Antibody substitutions against a Tessaracoccus metal-dependent phosphohydrolase

The chemical problem at this site is that small and nonpolar side chains sit among arginines, lysine and aspartates, on a mostly helical surface. An antibody Fv has to cover the greasy parts without burying charged groups that lack a partner. All structures and outcomes here are computed, and none has been checked at the bench.

Target, a Tessaracoccus metal-dependent phosphohydrolase (possibly one domain of it): MGRPLGRHRLLGGARVVIDGHEVPASVFTSLRQRWAEPHRVYHSASHLADGLKALDRLGGQPIEVLAFWGHDAVHTNTTPDDERASAVVMEDLLAGHLPLSVVEEVRRLILLTAGHSVEPGDDAGARLCDADLSGLGADWEQYARNVQGIRAELPDLSDEGWREGRAKFLAGFLERDRFYSTERGRALWEKQARANLTRELEGLT

Starting Fv: VH: EVQLQQSGTVLARPGASVKMSCEASGYSIKFEFVHWVKQRPGQGLEWIGAILPAADWTSYIQKFKGKAKLTAVTSTTSVYMELSSLTNEDSAVYYCTLGEDKKTLDYWGQGTLVTVSA VL: EIVLTQSPVTLSVTPGDSVSLSCRASRDIVTFLHWFQQTSHESPRLLIKYASTLASGIPSRFSGSGSGTDFTLSINSVETEDFGMYFCQQSLGEVWTFGGGTKLEIK

Predicted starting complex, target first:
């Protein structure tokens, strides 16, 4: 029996219903195998857990939950190629099970996570991207451990290459007036995220 | 502060199954990994697996695939472990545990003793 | 599955001694290595997380070091309550493992 759509307290397990269509359990079985890949440290089941929790706090809708499950289906630390490949994986998994308009919206939402740039009025994109960025707003110790996890996913990158690339990412991100597109995301995470990124950048330079 | 309360001692016969519980008092574990650890008398710690209730996610070390089954209820202050086809090798204390973050094990239940005897 | 090898198996010391316990991983686990203490008939207690960070409420005589495959737990001036079992544990990836343990006992 499917669960009702549209409620802010959405999830018991990995059952998702969109426009009266239940997403097949096989889709989540396939995605769990990808989230469990041996190379993943930060972009693992832990990130999935944190993002699902963040979406719940933001009132995320079933389609955004599905997009979050899919947005890191391919993860090789290569943006935007990973997000494009993840969208293809999701199209293949969902084809024939959900309406084309839903599949295309999932694709659109996944692609937004490459840059986290959301237009005014795009509520679904805003909630999804804010959930994806929620870890930036963790307390400092958790933030720092998340960064160590990301570093661990790049074993072939030299320490100097890491420092240079990380510093450029942080400096670029800090130029944004806001990190979070939802009022709730800003209230929850904006101040701490800005403090975290600033502190990390200072330690690199 | 998380406190984990585990169900009581189990006496079981070979071939039976046992289901034990782990409850977080007044704390939702819906979006938390809850881990299970085995310790036979006088022996070391063995990680069994973990459950993330919100994702219906379970993981097990190979030794416990098919032996242990982790479940949760949807209101989720509780998770469960079922052990099947019990043998004397399953006689142990079983701990549930979770961390302050996703990579540590900061909080431990008091353990559930399982004794399997003919 | 990542194997953690602890040494020595048993370490006999007098209160006031300083000691080091070793944990070696079968592959690079970066700093995803944690240390636990277990005294008789109690649940394990987290001592050190992420190789070197002291867990909440743990006395400063405990410290940890290492990265990659080689890790050390140090106890500066062992106290009588420190005798018991010590385990390392890794949390790299989805499948976690414990070391076999080191028994710290009174000489």
């Amino acid at each position: 029996m499917g669960r009702p759509l549209g409620r802010h307290r959405l999830l018991g397990g990995a059952r998702v219903v969109i426009d009266g269509h239940e997403v097949p359990a096989s889709v989540f079985t396939s995605l769990r195998q990808r989230w469990a890949e041996p190379h993943r440290v930060y972009h693992s089941a832990s990130h999935l857990a944190d993002g699902l929790k963040a979406l719940d706090r933001l009132g995320g809708q079933p389609i955004e939950v599905l997009a979050f499950w899919g947005h890191d289906a391919v993860h090789t630390n290569t943006t935007p190629d990973d997000e494009r490949a993840s969208a293809v994986v999701m199209e293949d998994l969902l084809a024939g099970h959900l309406p084309l308009s839903v599949v295309e919206e999932v694709r659109r939402l996944i692609l937004l996570t490459a840059g986290h740039s959301v237009e005014p009025g795009d509520d679904a994109g805003a909630r999804l991207c804010d959930a994806d960025l929620s870890g930036l707003g963790a307390d400092w110790e958790q933030y720092a451990r998340n960064v160590q996890g990301i570093r661990a996913e790049l074993p072939d990158l030299s320490d100097e290459g890491w420092r240079e690339g990380r510093a450029k990412f942080l400096a670029g991100f800090l130029e944004r007036d806001r990190f979070y597109s939802t009022e709730r995301g800003r209230a929850l995470w904006e101040k701490q995220a800005r403090a975290n990124l600033t502190r990390e950048l200072e330690g690199l330079t | 502060e998380v406190q984990l309360q585990q169900s009581g001692t189990v006496l079981a016969r070979p071939g039976a199954s046992v289901k034990m519980s782990c409850e977080a008092s007044g704390y939702s574990i819906k979006f938390e990994f809850v881990h299970w650890v085995k310790q036979r008398p006088g022996q070391g710690l063995e990680w069994i697996g973990a459950i993330l209730p919100a994702a219906d996610w379970t993981s097990y070390i190979q030794k416990f695939k098919g032996k242990a089954k982790l479940t949760a209820v949807t209101s989720t202050t509780s998770v469960y472990m079922e052990l099947s086809s019990l043998t004397n090798e399953d006689s142990a204390v079983y701990y549930c545990t979770l961390g302050e973050d996703k990579k540590t094990l900061d909080y431990w239940g008091q353990g559930t003793l399982v004794t399997v005897s003919a | 599955e990542i194997v953690l090898t602890q040494s020595p198996v048993t370490l006999s010391v007098t209160p006031g001694d300083s000691v080091s316990l070793s944990c070696r991983a079968s592959r690079d686990i970066v700093t995803f290595l944690h240390w636990f203490q277990q005294t008789s008939h109690e649940s394990p207690r987290l001592l050190i997380k992420y190789a070197s960070t002291l867990a909440s409420g743990i006395p400063s005589r405990f410290s940890g070091s290492g990265s990659g495959t080689d890790f050390t737990l140090s106890i500066n001036s062992v106290e009588t309550e420190d005798f018991g079992m010590y385990f390392c544990q890794q949390s790299l990836g989805e499948v976690w493992t414990f070391g076999g343990g080191t028994k710290l006992e009174i000489k």

Numbering runs sequentially along each chain. Antibody residues are marked VH or VL, and unmarked residues belong to the target. Each round is compared with the parent, the best design so far.

1. VL p.Glu94Tyr, in CDR-L3, has a negative predicted effect. The glutamate rests against Ala36. Tyrosine keeps that contact, adds packing on Ala45, and hydrogen-bonds to Ser44 and the Ala45 backbone. Meanwhile VH Trp57 loses Leu48, so the ring may disturb its neighbours, though the contacts give no clear explanation.

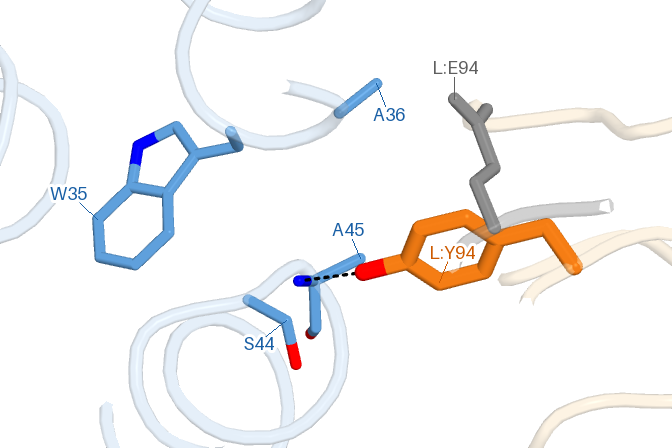
VL p.Glu94Tyr near Ala36, Ser44 and Ala45, with the old side chain gray, the new one orange and target residues blue. Throughout, dashed lines are the polar contacts of just the one model drawn; a bond that most other predictions lack is treated as absent in the text.

2. VH p.Phe33Ser, in CDR-H1, is inferior by the score. Phenylalanine lies against helical Ala45, whereas serine finds no steady partner and probably leaves that nonpolar spot uncovered. The salt bridge from VH Asp101 to Arg145 also goes.

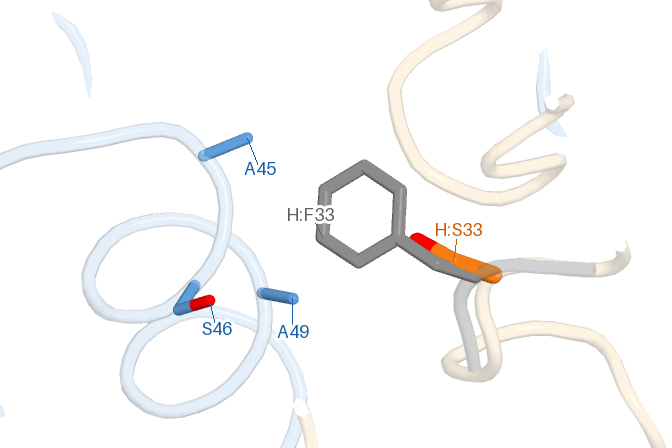
VH p.Phe33Ser with Ala45, Ser46 and Ala49.

3. With VH p.Phe31Leu + VL p.Leu92Tyr, the model finds the Fv much less likely to bind. VH Phe31, in CDR-H1, spans Leu52, Lys53 and Asp56 along a helix, and leucine reaches only Lys53. In CDR-L3, either residue touches Val41. The shrunken VH contact is a suspect, but this pair cannot assign blame.

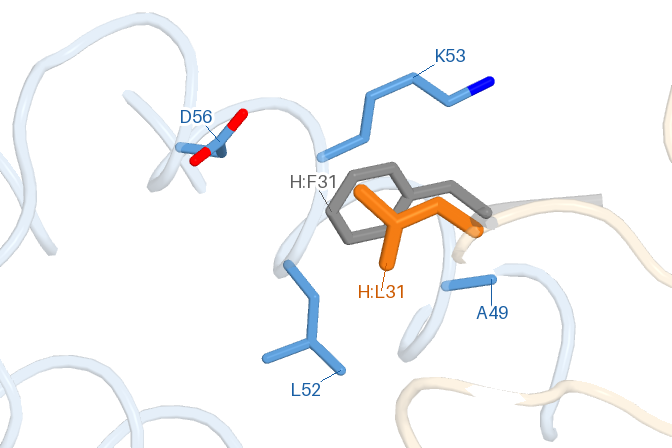
VH p.Phe31Leu with Ala49, Leu52, Lys53 and Asp56.

4. VH p.Lys30Arg + VH p.Phe31Glu is expected to give a far weaker binder. In the parent, VH Lys30 packs against Leu11 and hydrogen-bonds to its backbone. The variant cannot be placed reliably, so its contacts are unknown. A carboxylate near Leu52 and Asp56 is plausibly unwelcome, but the arginine may also contribute.

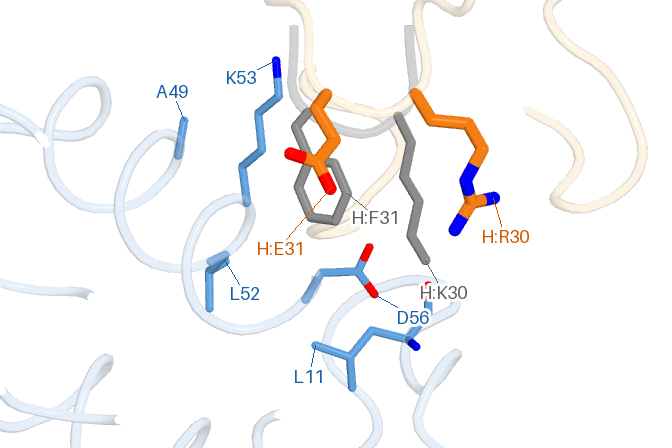
VH p.Lys30Arg + VH p.Phe31Glu laid onto the parent's pose, with Leu11, Leu52, Lys53 and Asp56.

5. The predicted effect of VH p.Phe31Ile is strongly negative. Again the model settles on no trustworthy arrangement. Isoleucine is hydrophobic but shorter and branched near the backbone, which suggests that the Leu52, Lys53 and Asp56 patch needs shape as well as grease.

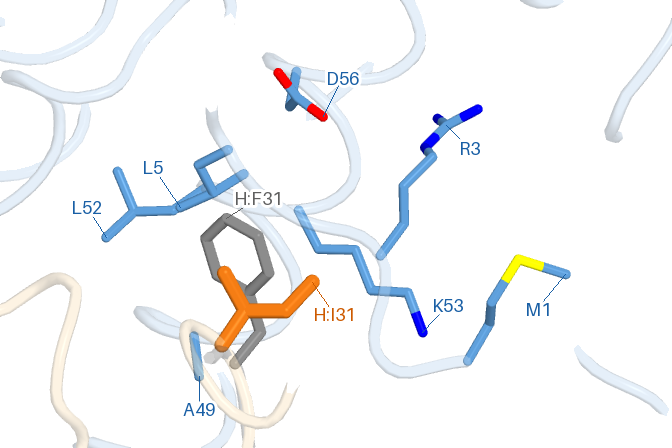
VH p.Phe31Ile with Ala49, Leu52, Lys53 and Asp56.

6. VH p.Phe33Tyr is far inferior by the score. Just one hydroxyl is added to the ring that covers Ala45, yet the binding geometry becomes uncertain. That polar group may lack room or a partner.

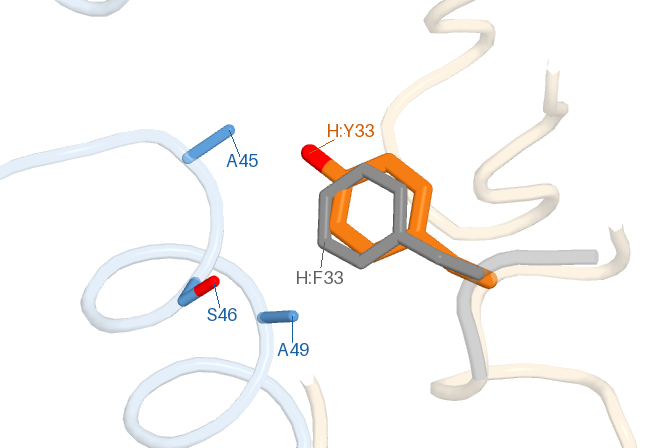
VH p.Phe33Tyr with Ala45, Ser46 and Ala49.

7. VH p.Trp57Phe + VL p.Trp96Phe is expected to be a stronger binder and becomes the parent. In CDR-H2, the smaller ring keeps Arg32, Trp35, Ala36 and Ala45, giving up Leu48. VL position 96, in CDR-L3, has no steady target contact before or after. Elsewhere, the VH Asp56 backbone hydrogen-bonds to Arg32, VL Glu94 hydrogen-bonds to Ser44, and VL Phe32 reaches Gly149. The Fv may seat better, but neither substitution can be credited alone.

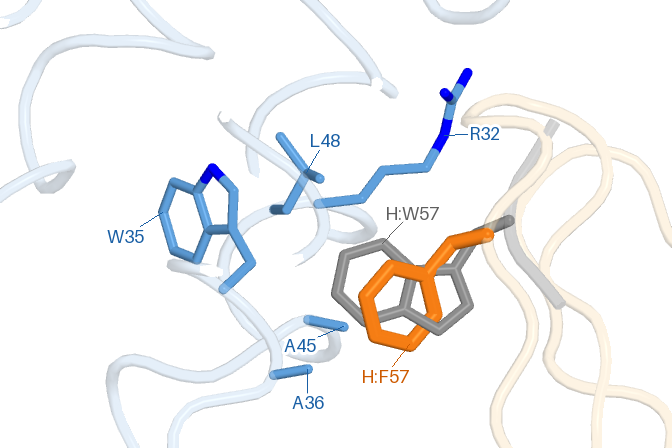
VH p.Trp57Phe with Arg32, Trp35, Ala36, Ala45 and Leu48.

8. VH p.Phe33Ile + VH p.Phe57Tyr is about level by the score, so the parent stays. Isoleucine holds Ala45 but not Ser46, which the parent's ring now also touches. Tyrosine keeps Arg32 and Ala45 and trades packing on Trp35 and Ala36 for a hydrogen bond to the Ala36 backbone. Gains and losses may cancel.

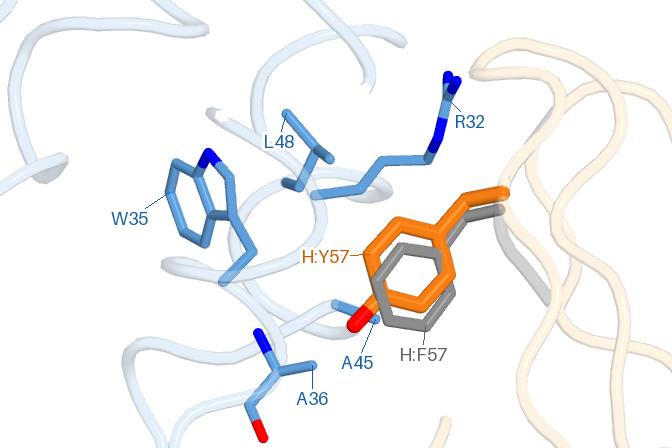
VH p.Phe57Tyr with Arg32, Trp35, Ala36 and Ala45.

9. VH p.Phe57Ile makes binding much less likely, by the model. Isoleucine touches Arg32 and Ala45 but misses Trp35 and Ala36, and VL Glu94 loses its bond to Ser44. A flat ring seems to fill the space between these helices better than a branched chain.

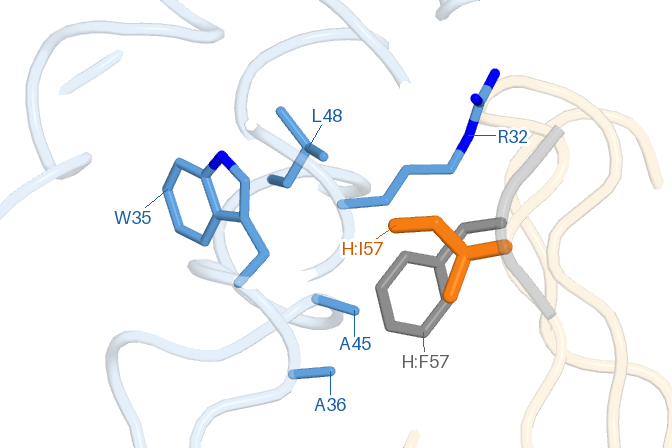
VH p.Phe57Ile with Arg32, Trp35, Ala36 and Ala45.

10. VH p.Lys102His, in CDR-H3, has a positive predicted effect and is carried forward. Both side chains lie against Ser46, but the lysine's salt bridge to Asp50 becomes a hydrogen bond. VH Asp101 also loses its salt bridge to Arg145. Histidine may satisfy Asp50 at a lower cost in flexibility and shed water than lysine pays.

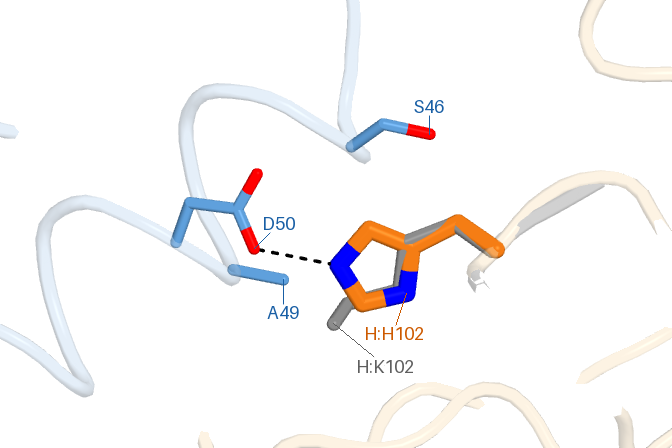
VH p.Lys102His with Ser46, Ala49 and Asp50.

11. For VH p.Ala55Leu + VL p.Phe32Leu, expect a weaker binder. The CDR-H2 leucine keeps alanine's Trp69 contact and backbone bond to Arg32, adding Ala45 and Leu48. The CDR-L1 leucine loses Val41 and Gly149, while VH Phe33 comes off Ala45 and Ser46. Either crowding in VH or the missing VL ring could be responsible.

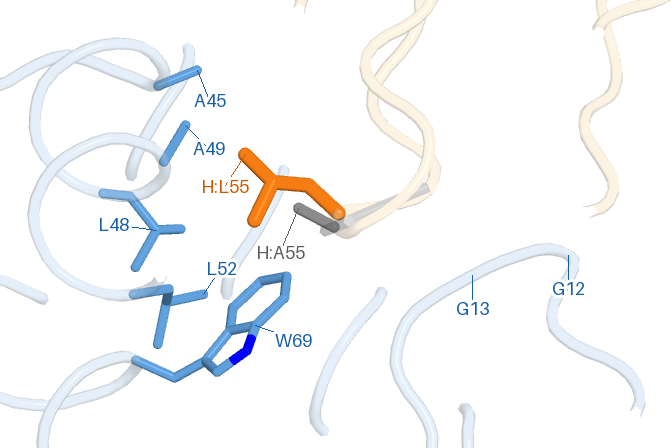
VH p.Ala55Leu with Ala45, Leu48 and Trp69.

12. By the score, VH p.Phe31Thr is inferior. Threonine retains only Lys53, letting go of Leu52 and Asp56. It is presumably too small to span the helix face.

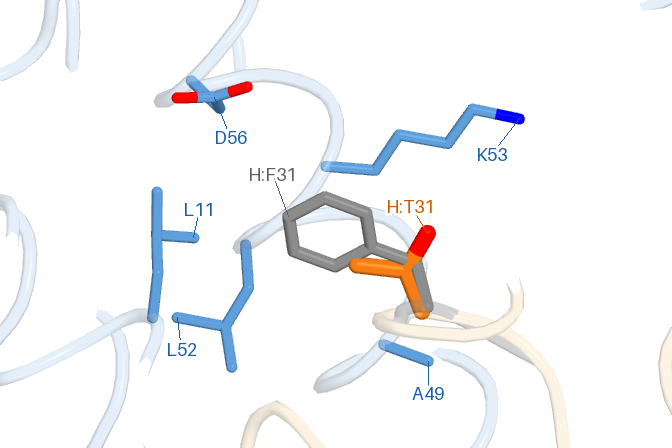
VH p.Phe31Thr with Leu52, Lys53 and Asp56.

13. VH p.Phe31Leu, now alone, has a negative predicted effect. Leucine covers Leu52 and Lys53 but not Asp56, and the VH Asp56 backbone loses its bond to Arg32. New salt bridges, from VH Glu32 to Lys53 and VH Asp101 to Arg145, apparently do not make up for the ring.

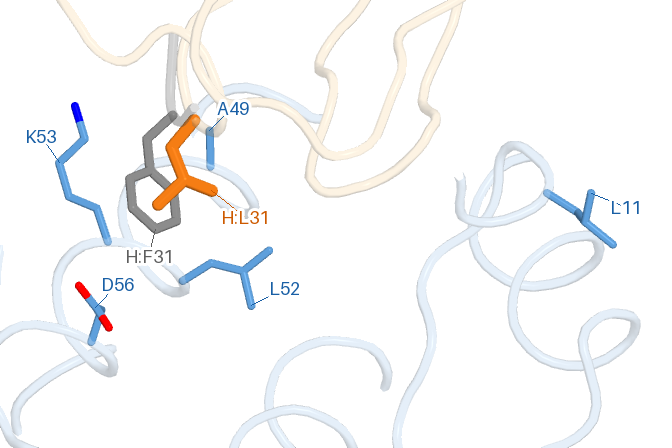
VH p.Phe31Leu with Leu11, Leu52, Lys53 and Asp56.

14. VH p.Phe33Val + VH p.Ala55His is far less likely to bind, by the model. Valine loses both Ala45 and Ser46. Histidine keeps Trp69 and the backbone bond to Arg32, and adds Ala14 and Leu52. Uncovering Ala45 echoes round 2, although a bulky polar ring in a nonpolar corner could also cost something.

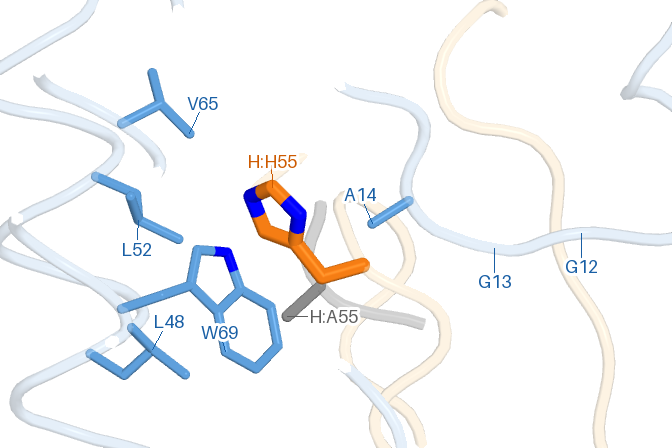
VH p.Ala55His with Ala14, Leu52 and Trp69.

15. VH p.Phe33Tyr, tried on the current parent, is expected to be a weaker binder. The penalty is milder than in round 6, and this time contacts can be read: tyrosine keeps Ser46 but loses Ala45. The hydroxyl may pull the ring off the alanine.

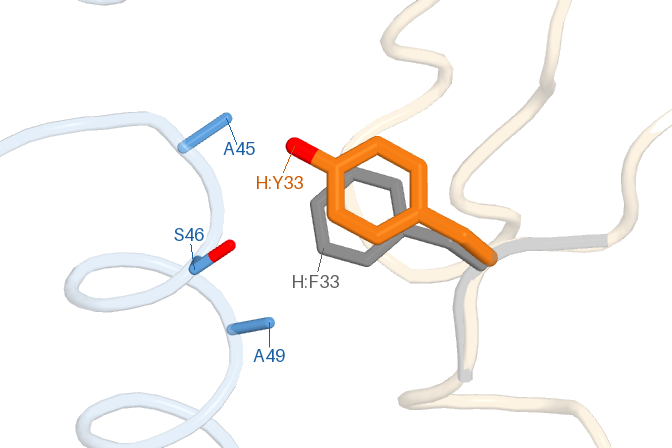
VH p.Phe33Tyr beside Ala45, Ser46 and Ala49.

16. The predicted effect of VL p.Leu92Tyr is roughly neutral, and the parent is kept. Tyrosine preserves the Val41 contact and extends to Ala152, without evident benefit. With round 13, this points to VH p.Phe31Leu as the likelier culprit in round 3, though the parent was different then.

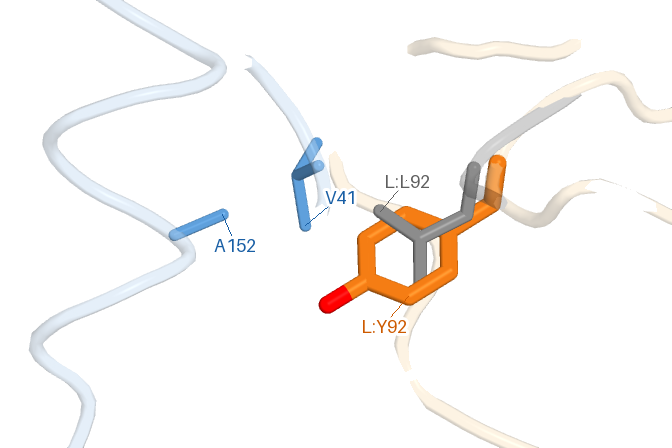
VL p.Leu92Tyr with Val41 and Ala152.

17. VH p.Phe57Leu + VL p.Gly93Glu comes out inferior by the score. Like isoleucine, leucine keeps Arg32 and Ala45 but misses Trp35 and Ala36. The CDR-L3 glycine only grazes Arg40, and glutamate forms no steady contact in its place. VL Glu94 also loses its bond to the Ala45 backbone. Losing the ring fits round 9, but replacing a flexible glycine may matter too.

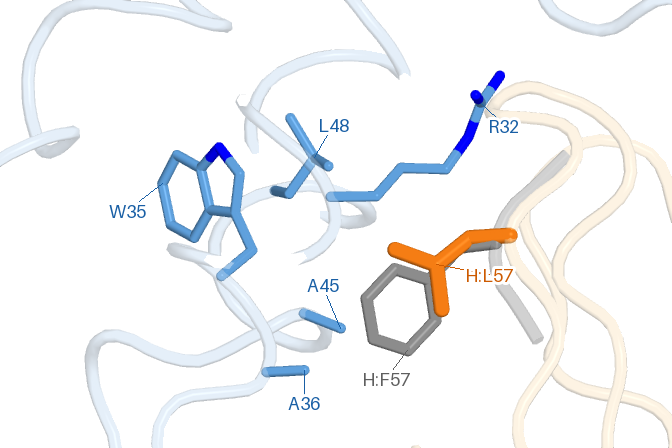
VH p.Phe57Leu with Arg32, Trp35, Ala36 and Ala45.

The best design is the one from round 10, carrying VH p.Trp57Phe + VH p.Lys102His + VL p.Trp96Phe. It is far superior to the start by the score, and its interface is modelled with confidence.

Final Fv: VH: EVQLQQSGTVLARPGASVKMSCEASGYSIKFEFVHWVKQRPGQGLEWIGAILPAADFTSYIQKFKGKAKLTAVTSTTSVYMELSSLTNEDSAVYYCTLGEDHKTLDYWGQGTLVTVSA VL: EIVLTQSPVTLSVTPGDSVSLSCRASRDIVTFLHWFQQTSHESPRLLIKYASTLASGIPSRFSGSGSGTDFTLSINSVETEDFGMYFCQQSLGEVFTFGGGTKLEIK

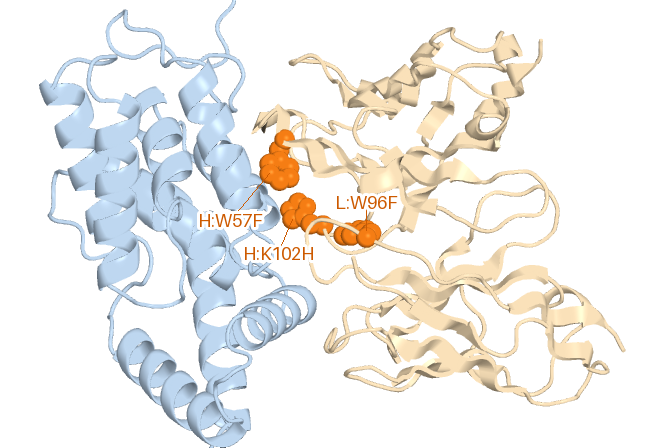
The final complex, with the target pale blue, the Fv pale orange and side chains that differ from the start as orange spheres.

So what does this target want? The predictions favor three VH phenylalanines: Phe31 across Leu52, Lys53 and Asp56, Phe33 over Ala45 and Ser46, and Phe57 against Arg32, Trp35, Ala36 and Ala45. Isoleucine at VH 33 and tyrosine at VH 57 are tolerated together. At VH 102, histidine is preferred to lysine as the partner for Asp50.

The favored design also keeps a small VH Ala55 by Trp69 and VL Phe32 on Val41 and Gly149, though both are only tested in paired substitutions. VL Glu94 bonds to Ser44 and the Ala45 backbone, and VL 92 accepts leucine or tyrosine against Val41.

The predictions argue against smaller side chains at VH 31, serine or tyrosine at VH 33, branched aliphatics at VH 57 and tyrosine at VL 94. Extra contacts or salt bridges do not reliably improve predicted binding, and keeping the rings seated on their helices appears to matter more.